# Fitting a minibinder to a charged, methionine-rich face of cytochrome c

A surface that mixes methionine with lysine and arginine poses an awkward chemical problem. Methionine favors nonpolar company, while its charged neighbors are costly to pull out of water. A binder has to cover the one without stranding the others.

The target here, a cytochrome c from Gammaproteobacteria, presented such a surface, formed mostly by helices. A script made changes to a 78-residue minibinder, and each mutant was compared with the incumbent, the best design up to that point. All structures and binding outcomes were computed, not measured.

Target sequence: MKTSNYRALFFIAALLSFPLASFAEPGTRINISLDEPARAFVLKEMRGLLLGLQQMTAALASDDMETVAKAAKPLGMQMMRNVPKSLMQKLPKEFRKLGSSVHRDFDMIAQDAQDLEDSQHTLTQLSATLAKCVACHAIYQITAESNESR

Starting binder: EKTELTAEEFIAKMREKLEQGEDIYPVSIGDDELWLFVLDDDGMDQYYFKANEGQKEEAAEVQAAVEEVSRILRARRQ

The predicted pose of the binder on its target:
């Protein structure tokens, strides 16, 4: 039992080095550095989304599909009307694409809730939309510029 | 990049962008406010028509055009 496992030891060392580096990188989220007014705007929009989600899910629990539609519509593309051009220019392209996809999803949720009045269909749509929320929050984080300048 | 249009200009812009194959998204808000989002790699252009009290017929015309284009766009996604 001499040196017959030399190749196996070499492979094990290489695997341990590479996979650990890939899985253990702290701070891998992409920073979006915003001044205080822009950060406040984004945070307000995120609170608006959370409120709308609460209103939709409360209405779904009561099978009140008219209220589902009314709660979803303000979260749709109309929400993009208020985004400042300067903020849009600071957002990565993939962030903007994912954001518009979420807003379009809420327009479809509103339309289908009105047209189909099918709570299970709406829950399926909402689940898919929430998966996009989870993905975005796993990729990006927003930081305040004023804290960095100190 | 937000452009206010008259009712006639809004309908014409929306149909122009539809025919050009642009990535567009028309939206109605209440009875009196219509928006057109034009999405591209560089960002998003926005056009809107907002009716006042004297423009009920114009609002209805723009609303009908938005509904027609939205139906066309949804059918293309199938």

In the starting model, the binder laid its strands against the target's M77, M80 and R81, with further contacts running from the target's K93 to D112.

## The strands and the surface around the target's R81

The first mutant combined D23M/F37I/R74N. The binder's F37, on strand 2, had rested against the target's M77 and M80. Its R74, on helix 2, had leaned on the target's M108 and paired with D112, while its loop residue D23 only grazed the target's R104.

With these changes, the prediction was that the binder might well bind less avidly, and they were dropped. No reliable pose emerged. Trading a broad aromatic ring for isoleucine may have left the methionines poorly covered, but any of the three changes could have contributed.

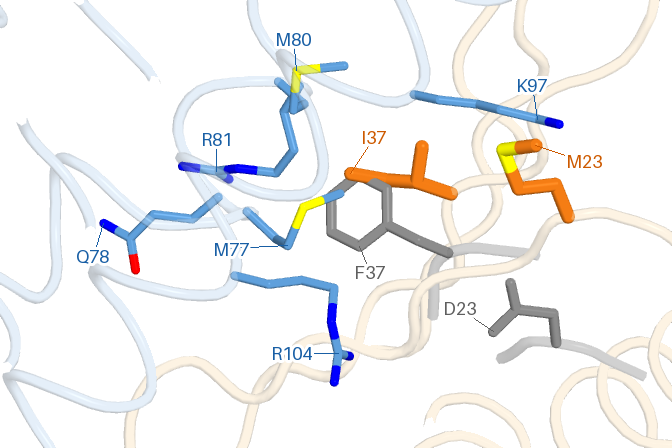
F37I and D23M near the target's M77, M80, R81 and R104, with old side chains in gray, new ones in orange and target residues in blue. Only one of the repeated predictions is pictured each time, with dashes for its possible hydrogen bonds; a bond that most other predictions lack is treated as absent in the text.

I29N altered a strand 1 residue that sat against the target's Q78 and R81. According to the prediction, it made the binder much worse at holding the target, and I29 stayed. The mutant could not be placed with confidence. Glutamine and arginine have hydrocarbon stems beneath their polar tips, and isoleucine probably suited those stems better than asparagine did.

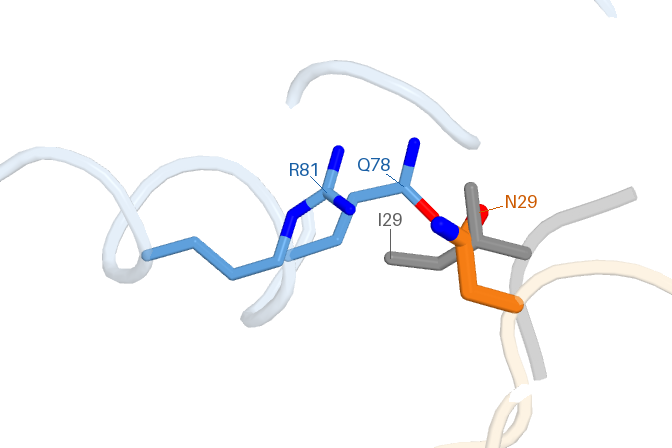
I29N beside the target's Q78 and R81.

K2R exchanged one positive side chain for another in the binder's N-terminal loop, where K2 had hydrogen-bonded to the backbone of the target's R81. Modelled against the target, the variant showed a loss in affinity and was set aside. Its binding geometry was uncertain, though arginine's wide, flat tip may have fitted less easily than lysine's compact amine.

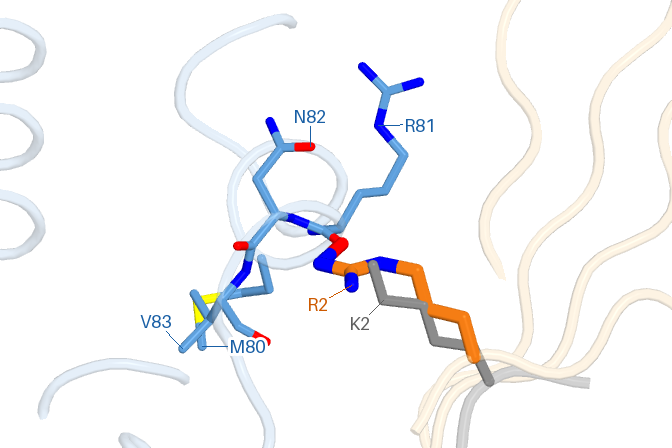
K2R with the target's M80, R81, N82 and V83.

W35Q replaced the strand 2 tryptophan that lay against the target's R81. As a result, a great deal of predicted affinity was lost, and W35 remained. There was no dependable complex to inspect. An indole ring offers arginine a broad, electron-rich face, which glutamine probably could not replace.

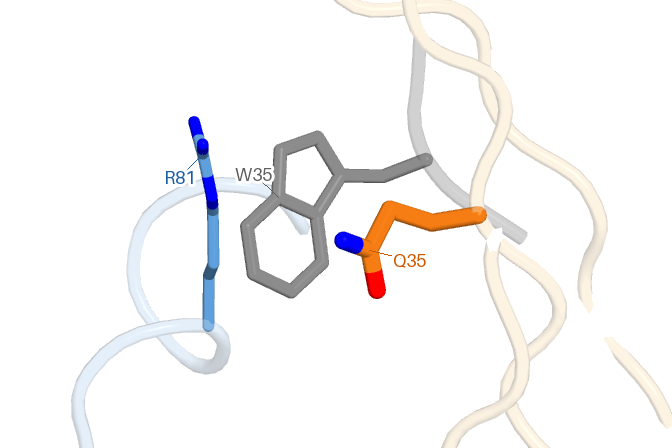
W35Q next to the target's R81.

## Along the target's backbone from M80 to K85

E1D/T3I/Q46K changed the binder's N-terminal loop and strand 3 together. E1 had brushed the target's K85, T3 had no lasting contact, and Q46 had only just reached the target's M80 and R81. The modelled interaction benefited greatly, and this mutant became the incumbent.

The binder's K46 now hydrogen-bonded to the backbone of the target's M80, R81 and V83 and nestled against R81. Its D1 lay against the target's K85 and bonded to that residue's backbone, while I3 still had no steady partner. Elsewhere, the backbone of the binder's S28 gained a hydrogen bond to the target's K73. The binder's K2 lost its bond to the target's R81, and its R74 lost the salt bridge to D112.

Carbonyl oxygens near the end of a helix often lack partners, so a lysine amine among them was a plausible source of the gain. The changes arrived together, however, and none could take sole credit.

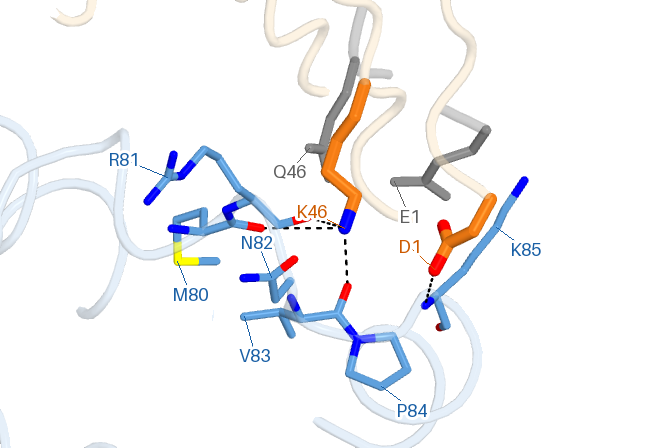
Q46K and E1D along the target's M80 to K85.

## Acidic side chains and their nonpolar neighbors

D23S removed a charge from a binder loop. In the new incumbent, D23 formed a salt bridge with the target's R104. In the D23S variant, the binder's predicted hold was far weaker, so the change was discarded. No trustworthy pose was found, but serine, short and neutral, could not have supplied the same ion pair.

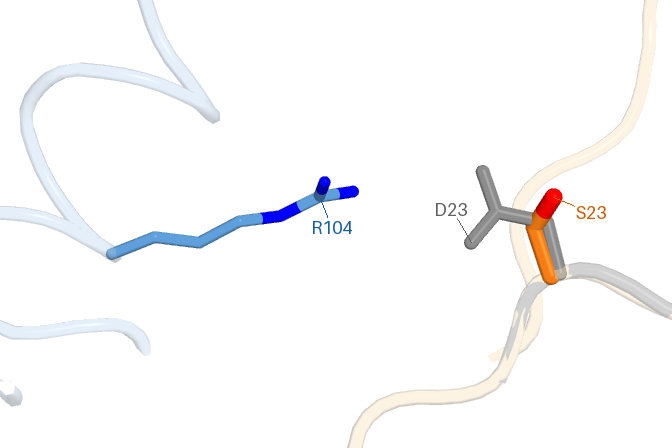
D23S near the target's R104, with the variant laid onto the earlier design's pose.

I29Y/W35E/F37T reworked strands 1 and 2. All three original residues had pressed against the target's R81, with I29 also meeting its Q78, and F37 its M77 and M80. The model suggested that this binder might well bind far less avidly, and the incumbent stood.

The mutant's position was unresolved. Losing two aromatic rings and enlarging residue 29 probably disrupted the fit, and offering R81 a glutamate was not enough to rescue the combination.

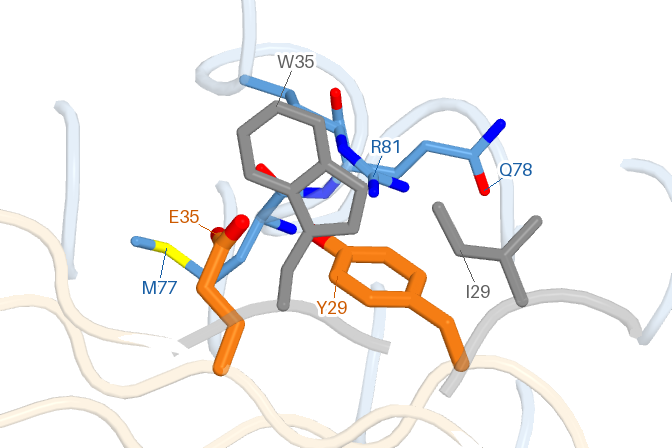
I29Y and W35E with the target's M77, Q78 and R81.

D23Y/D41E/K46W altered three charged binder residues. D23 had paired with the target's R104, and K46 had bonded to the target's backbone around R81. The loop residue D41 had lain against the target's K93 in a salt bridge, while its backbone hydrogen-bonded to the target's R96.

According to the prediction, the combination made the binder far worse at holding the target, and it was rejected. No convincing arrangement appeared. Tyrosine and tryptophan would have added bulk where charges had been, which may have explained the loss, and the effect of D41E could not be separated out.

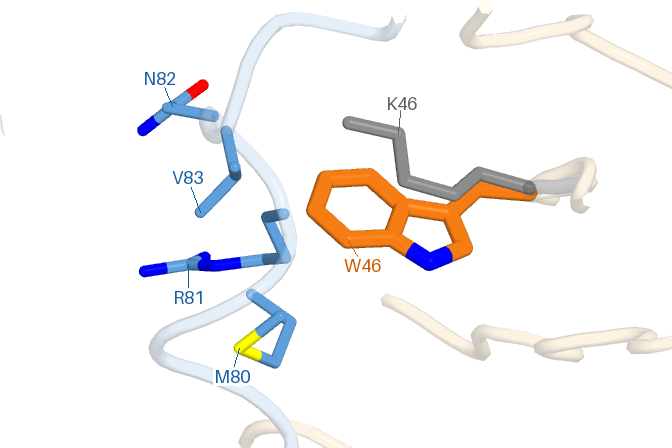
K46W by the target's M80 to V83, with the variant overlaid on the earlier design's pose.

D23N replaced the carboxylate facing the target's R104 with an amide of nearly the same shape. The variant showed a large computed loss in affinity, and D23 was retained. Although the pose was again uncertain, this result and that of D23S suggested that the negative charge mattered more than size or polarity alone.

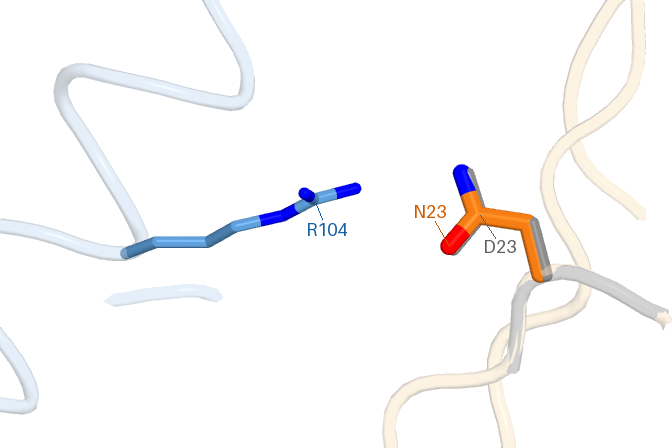
D23N and the target's R104, with the variant placed on the earlier design's pose.

E33D shortened the strand 2 acid that formed a salt bridge with the target's R81. With this change, much of the expected affinity was lost, so E33 stayed. The model settled on no clear complex. Since the charge was preserved, reach was the likely problem: aspartate holds its carboxylate one carbon closer to the backbone.

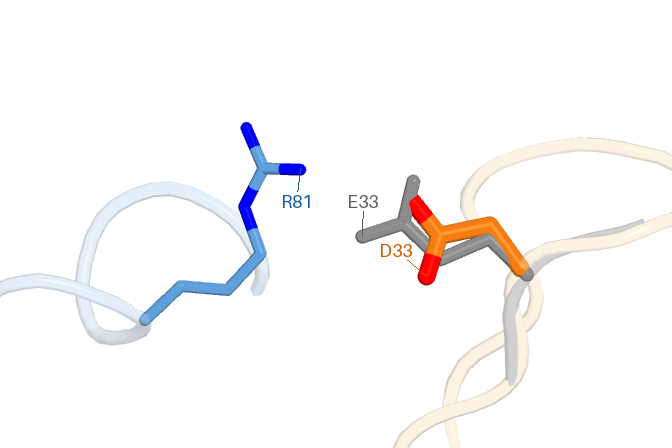
E33D near the target's R81, with the variant superimposed on the earlier design's pose.

## Strands 2 and 3 and the loop between them

M44L changed a strand 3 methionine that lay against the target's M80 and M88. The predicted interaction suffered, and the change was not kept. The binder adopted a different pose, in which L44 met the target's I139. Branched leucine may have been less able than flexible methionine to mold itself to the original site.

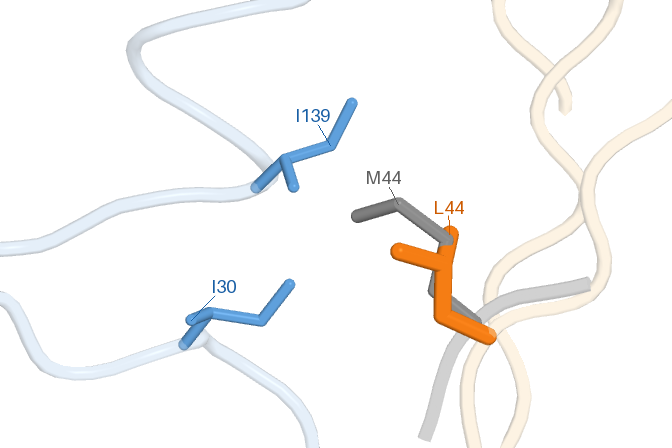
M44L with the target's I30 and I139, the old binder laid onto the new pose.

D41Q neutralized and lengthened the loop residue that paired with the target's K93 and bonded through its backbone to R96. In this variant, the binder's modelled hold was much weaker, and D41 remained. The binder moved to another pose, leaving Q41 without a stable partner. The short acid had probably helped to fix the loop in place on the target.

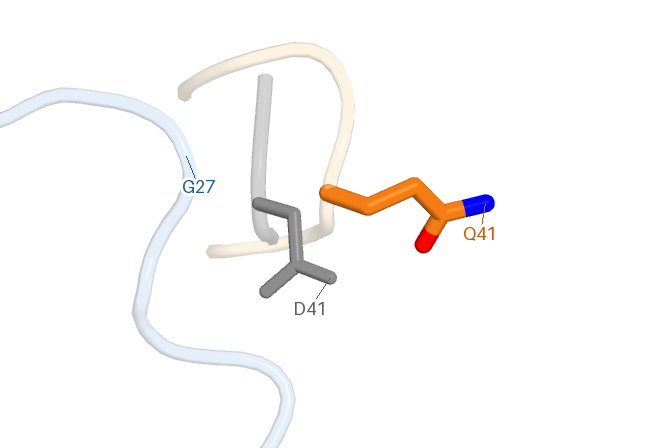
D41Q near the target's G27, with the old binder overlaid on the new pose.

L39V trimmed a strand 2 residue that only skimmed the target's S100 and R104. By the model's estimate, the binder might well bind much less avidly, and the mutant was dropped. It had no reliable pose, and such light original contacts did not explain so large a loss. Valine's shorter reach or its branching near the backbone might have played a part.

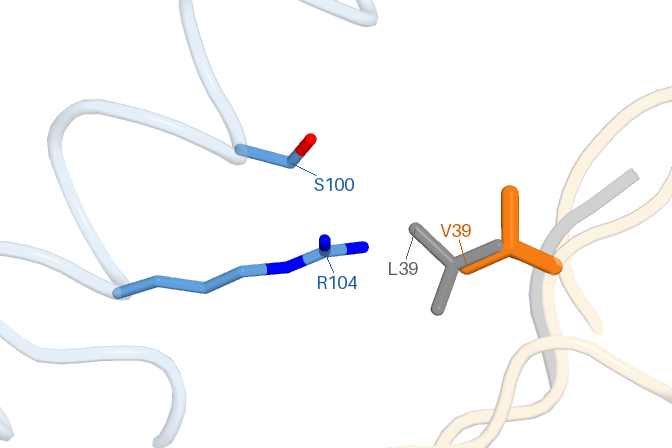
L39V beside the target's S100 and R104, with the variant laid onto the earlier design's pose.

D1E/L34A/K46Q restored two starting residues and shortened L34, a strand 2 residue with no steady target contact. The binder's D1 had bonded to the target's backbone at K85, and its K46 at M80, R81 and V83. According to the prediction, the binder became worse at holding the target, and the incumbent was kept.

E1 still rested on the target's K85 but lacked the hydrogen bond, and Q46 hardly reached M80 and R81. The binder's K2 recovered its bond to the target's R81 backbone, while its M44 lost touch with M88. This supported a role for the bonds made by D1 and K46, without separating them or excluding an effect of L34A.

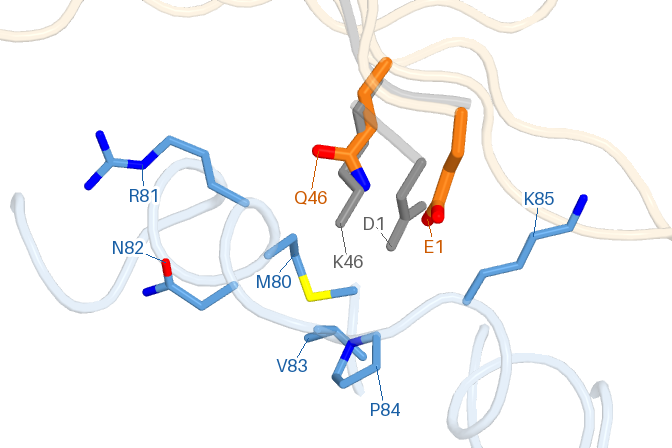
K46Q and D1E along the target's M80 to K85.

M44I returned to the binder methionine that touched the target's M80 and M88. Assessed against the target, the variant showed a computed loss in affinity, so M44 stayed. The pose changed, bringing I44 against the target's T28, I30 and I139. Both branched replacements had now displaced the binder, suggesting that this position called for a pliable chain as well as a nonpolar one.

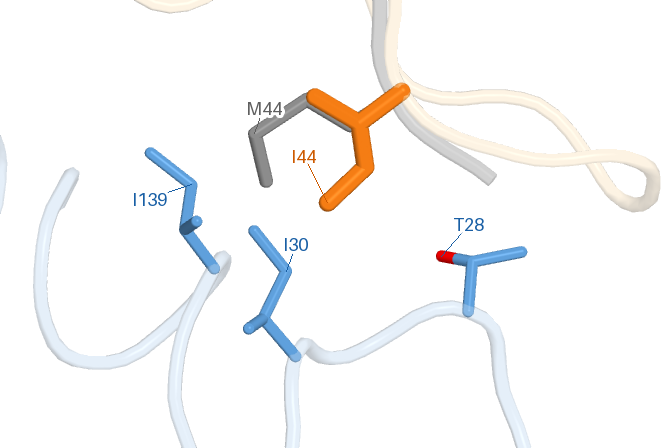
M44I with the target's T28, I30 and I139, the old binder superimposed on the new pose.

## Helix 2 and the edge facing the target's K93 to R104

L73A reduced a residue on the binder's helix 2 that had no persistent contact with the target. As a result, predicted affinity was gained, and L73A joined E1D/T3I/Q46K in the incumbent. A73 made no steady contact either, so the contacts did not explain the gain. An indirect effect on how the helix sat was possible.

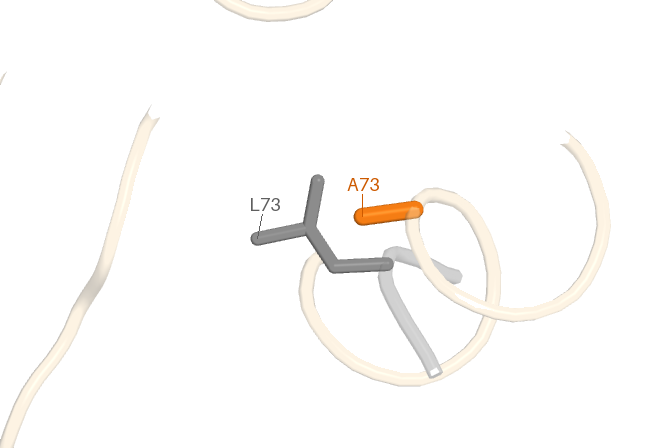
L73A, with no target residue close enough to be drawn.

K2M/L39V/D41E changed two lightly engaged residues and an ion pair. The binder's K2 had grazed the target's R81 and N82, its L39 had skimmed M77, S100 and R104, and its D41 had held K93 and R96. The computed interaction suffered badly, and none of the changes was carried forward.

In a different pose, M2 lay against the target's E94, while V39 and E41 just reached its T28. L39V had already fared poorly alone and may have been enough to account for the loss.

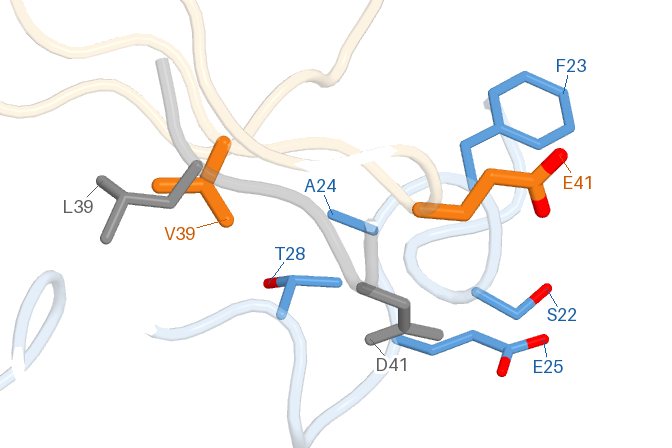
D41E and L39V near the target's S22 to E25 and T28, with the old binder laid onto the new pose.

G43Q added a side chain to a loop glycine that had faint contact with the target's R96. In this variant, the binder's expected hold was far weaker, and G43 was retained. The binder sat differently, with Q43 just brushing the target's T28. Glycine permits backbone angles that other residues resist, so glutamine may have distorted the loop carrying D41 or simply crowded the interface.

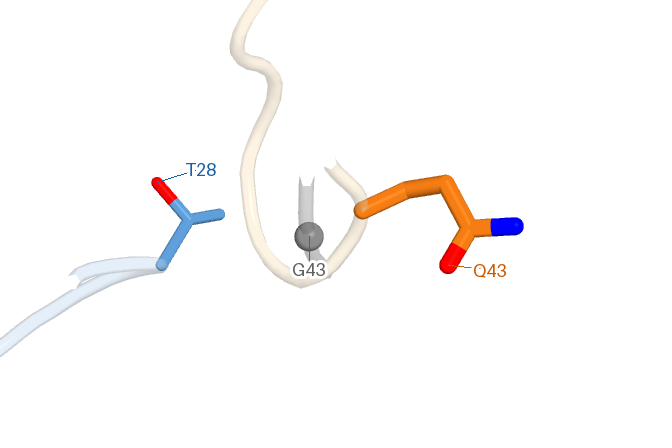
G43Q near the target's T28, with the old binder overlaid on the new pose.

L39E put an acid on strand 2, where leucine had lightly touched the target's M77, S100 and R104. With L39E, the prediction was that the binder might well bind more avidly, and the mutant became the incumbent.

E39 hydrogen-bonded to the target's S100 and formed a salt bridge with R104. The binder's R74 gained packing against the target's M108, while its D41 kept the salt bridge to K93 but no longer lay against it. Glutamate apparently had the reach and charge to engage polar partners that neither leucine nor valine could satisfy.

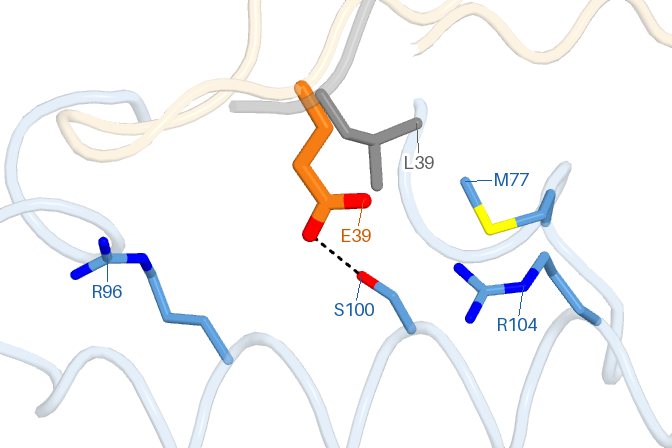
L39E among the target's M77, R96, S100 and R104.

## The whole interface

The best design overall carried E1D/T3I/L39E/Q46K/L73A. It was predicted to bind far better than the starting design, and its interface was modelled with confidence.

Final binder: DKIELTAEEFIAKMREKLEQGEDIYPVSIGDDELWLFVEDDDGMDKYYFKANEGQKEEAAEVQAAVEEVSRIARARRQ

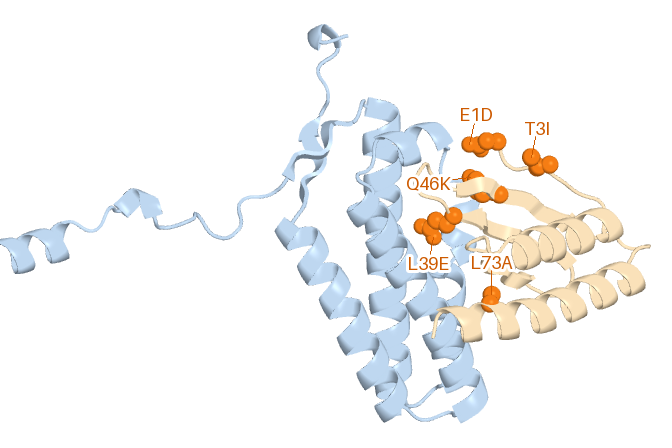
The final complex, with the target in pale blue, the binder in pale orange and side chains that differ from the start as orange spheres.

The predictions favored a binder that surrounded the target's R81 and covered the nearby methionines. On the binder, that meant nonpolar I29, aromatic W35 and F37, flexible M44, and an acid with glutamate's reach at position 33. Lysine at 46 and aspartate at 1, favored together, bonded to the target's backbone between R81 and K85. The binder's Y25 also lay against the target's M77, R104 and D107, though it was never varied.

Around this center, the predictions favored acids facing the target's positive charges: binder positions 23 and 39 toward R104, and position 41 toward K93. They also preferred glycine at binder position 43 and, for reasons the contacts did not reveal, alanine at 73.

The changes to avoid in the binder, by the same predictions, were neutralizing D23 or D41, shortening E33, putting polar amides at 29 or 35, and branching the side chain at 44. Even K2R and L39V lowered the modelled affinity, so side-chain length and shape appeared to matter here alongside chemical class.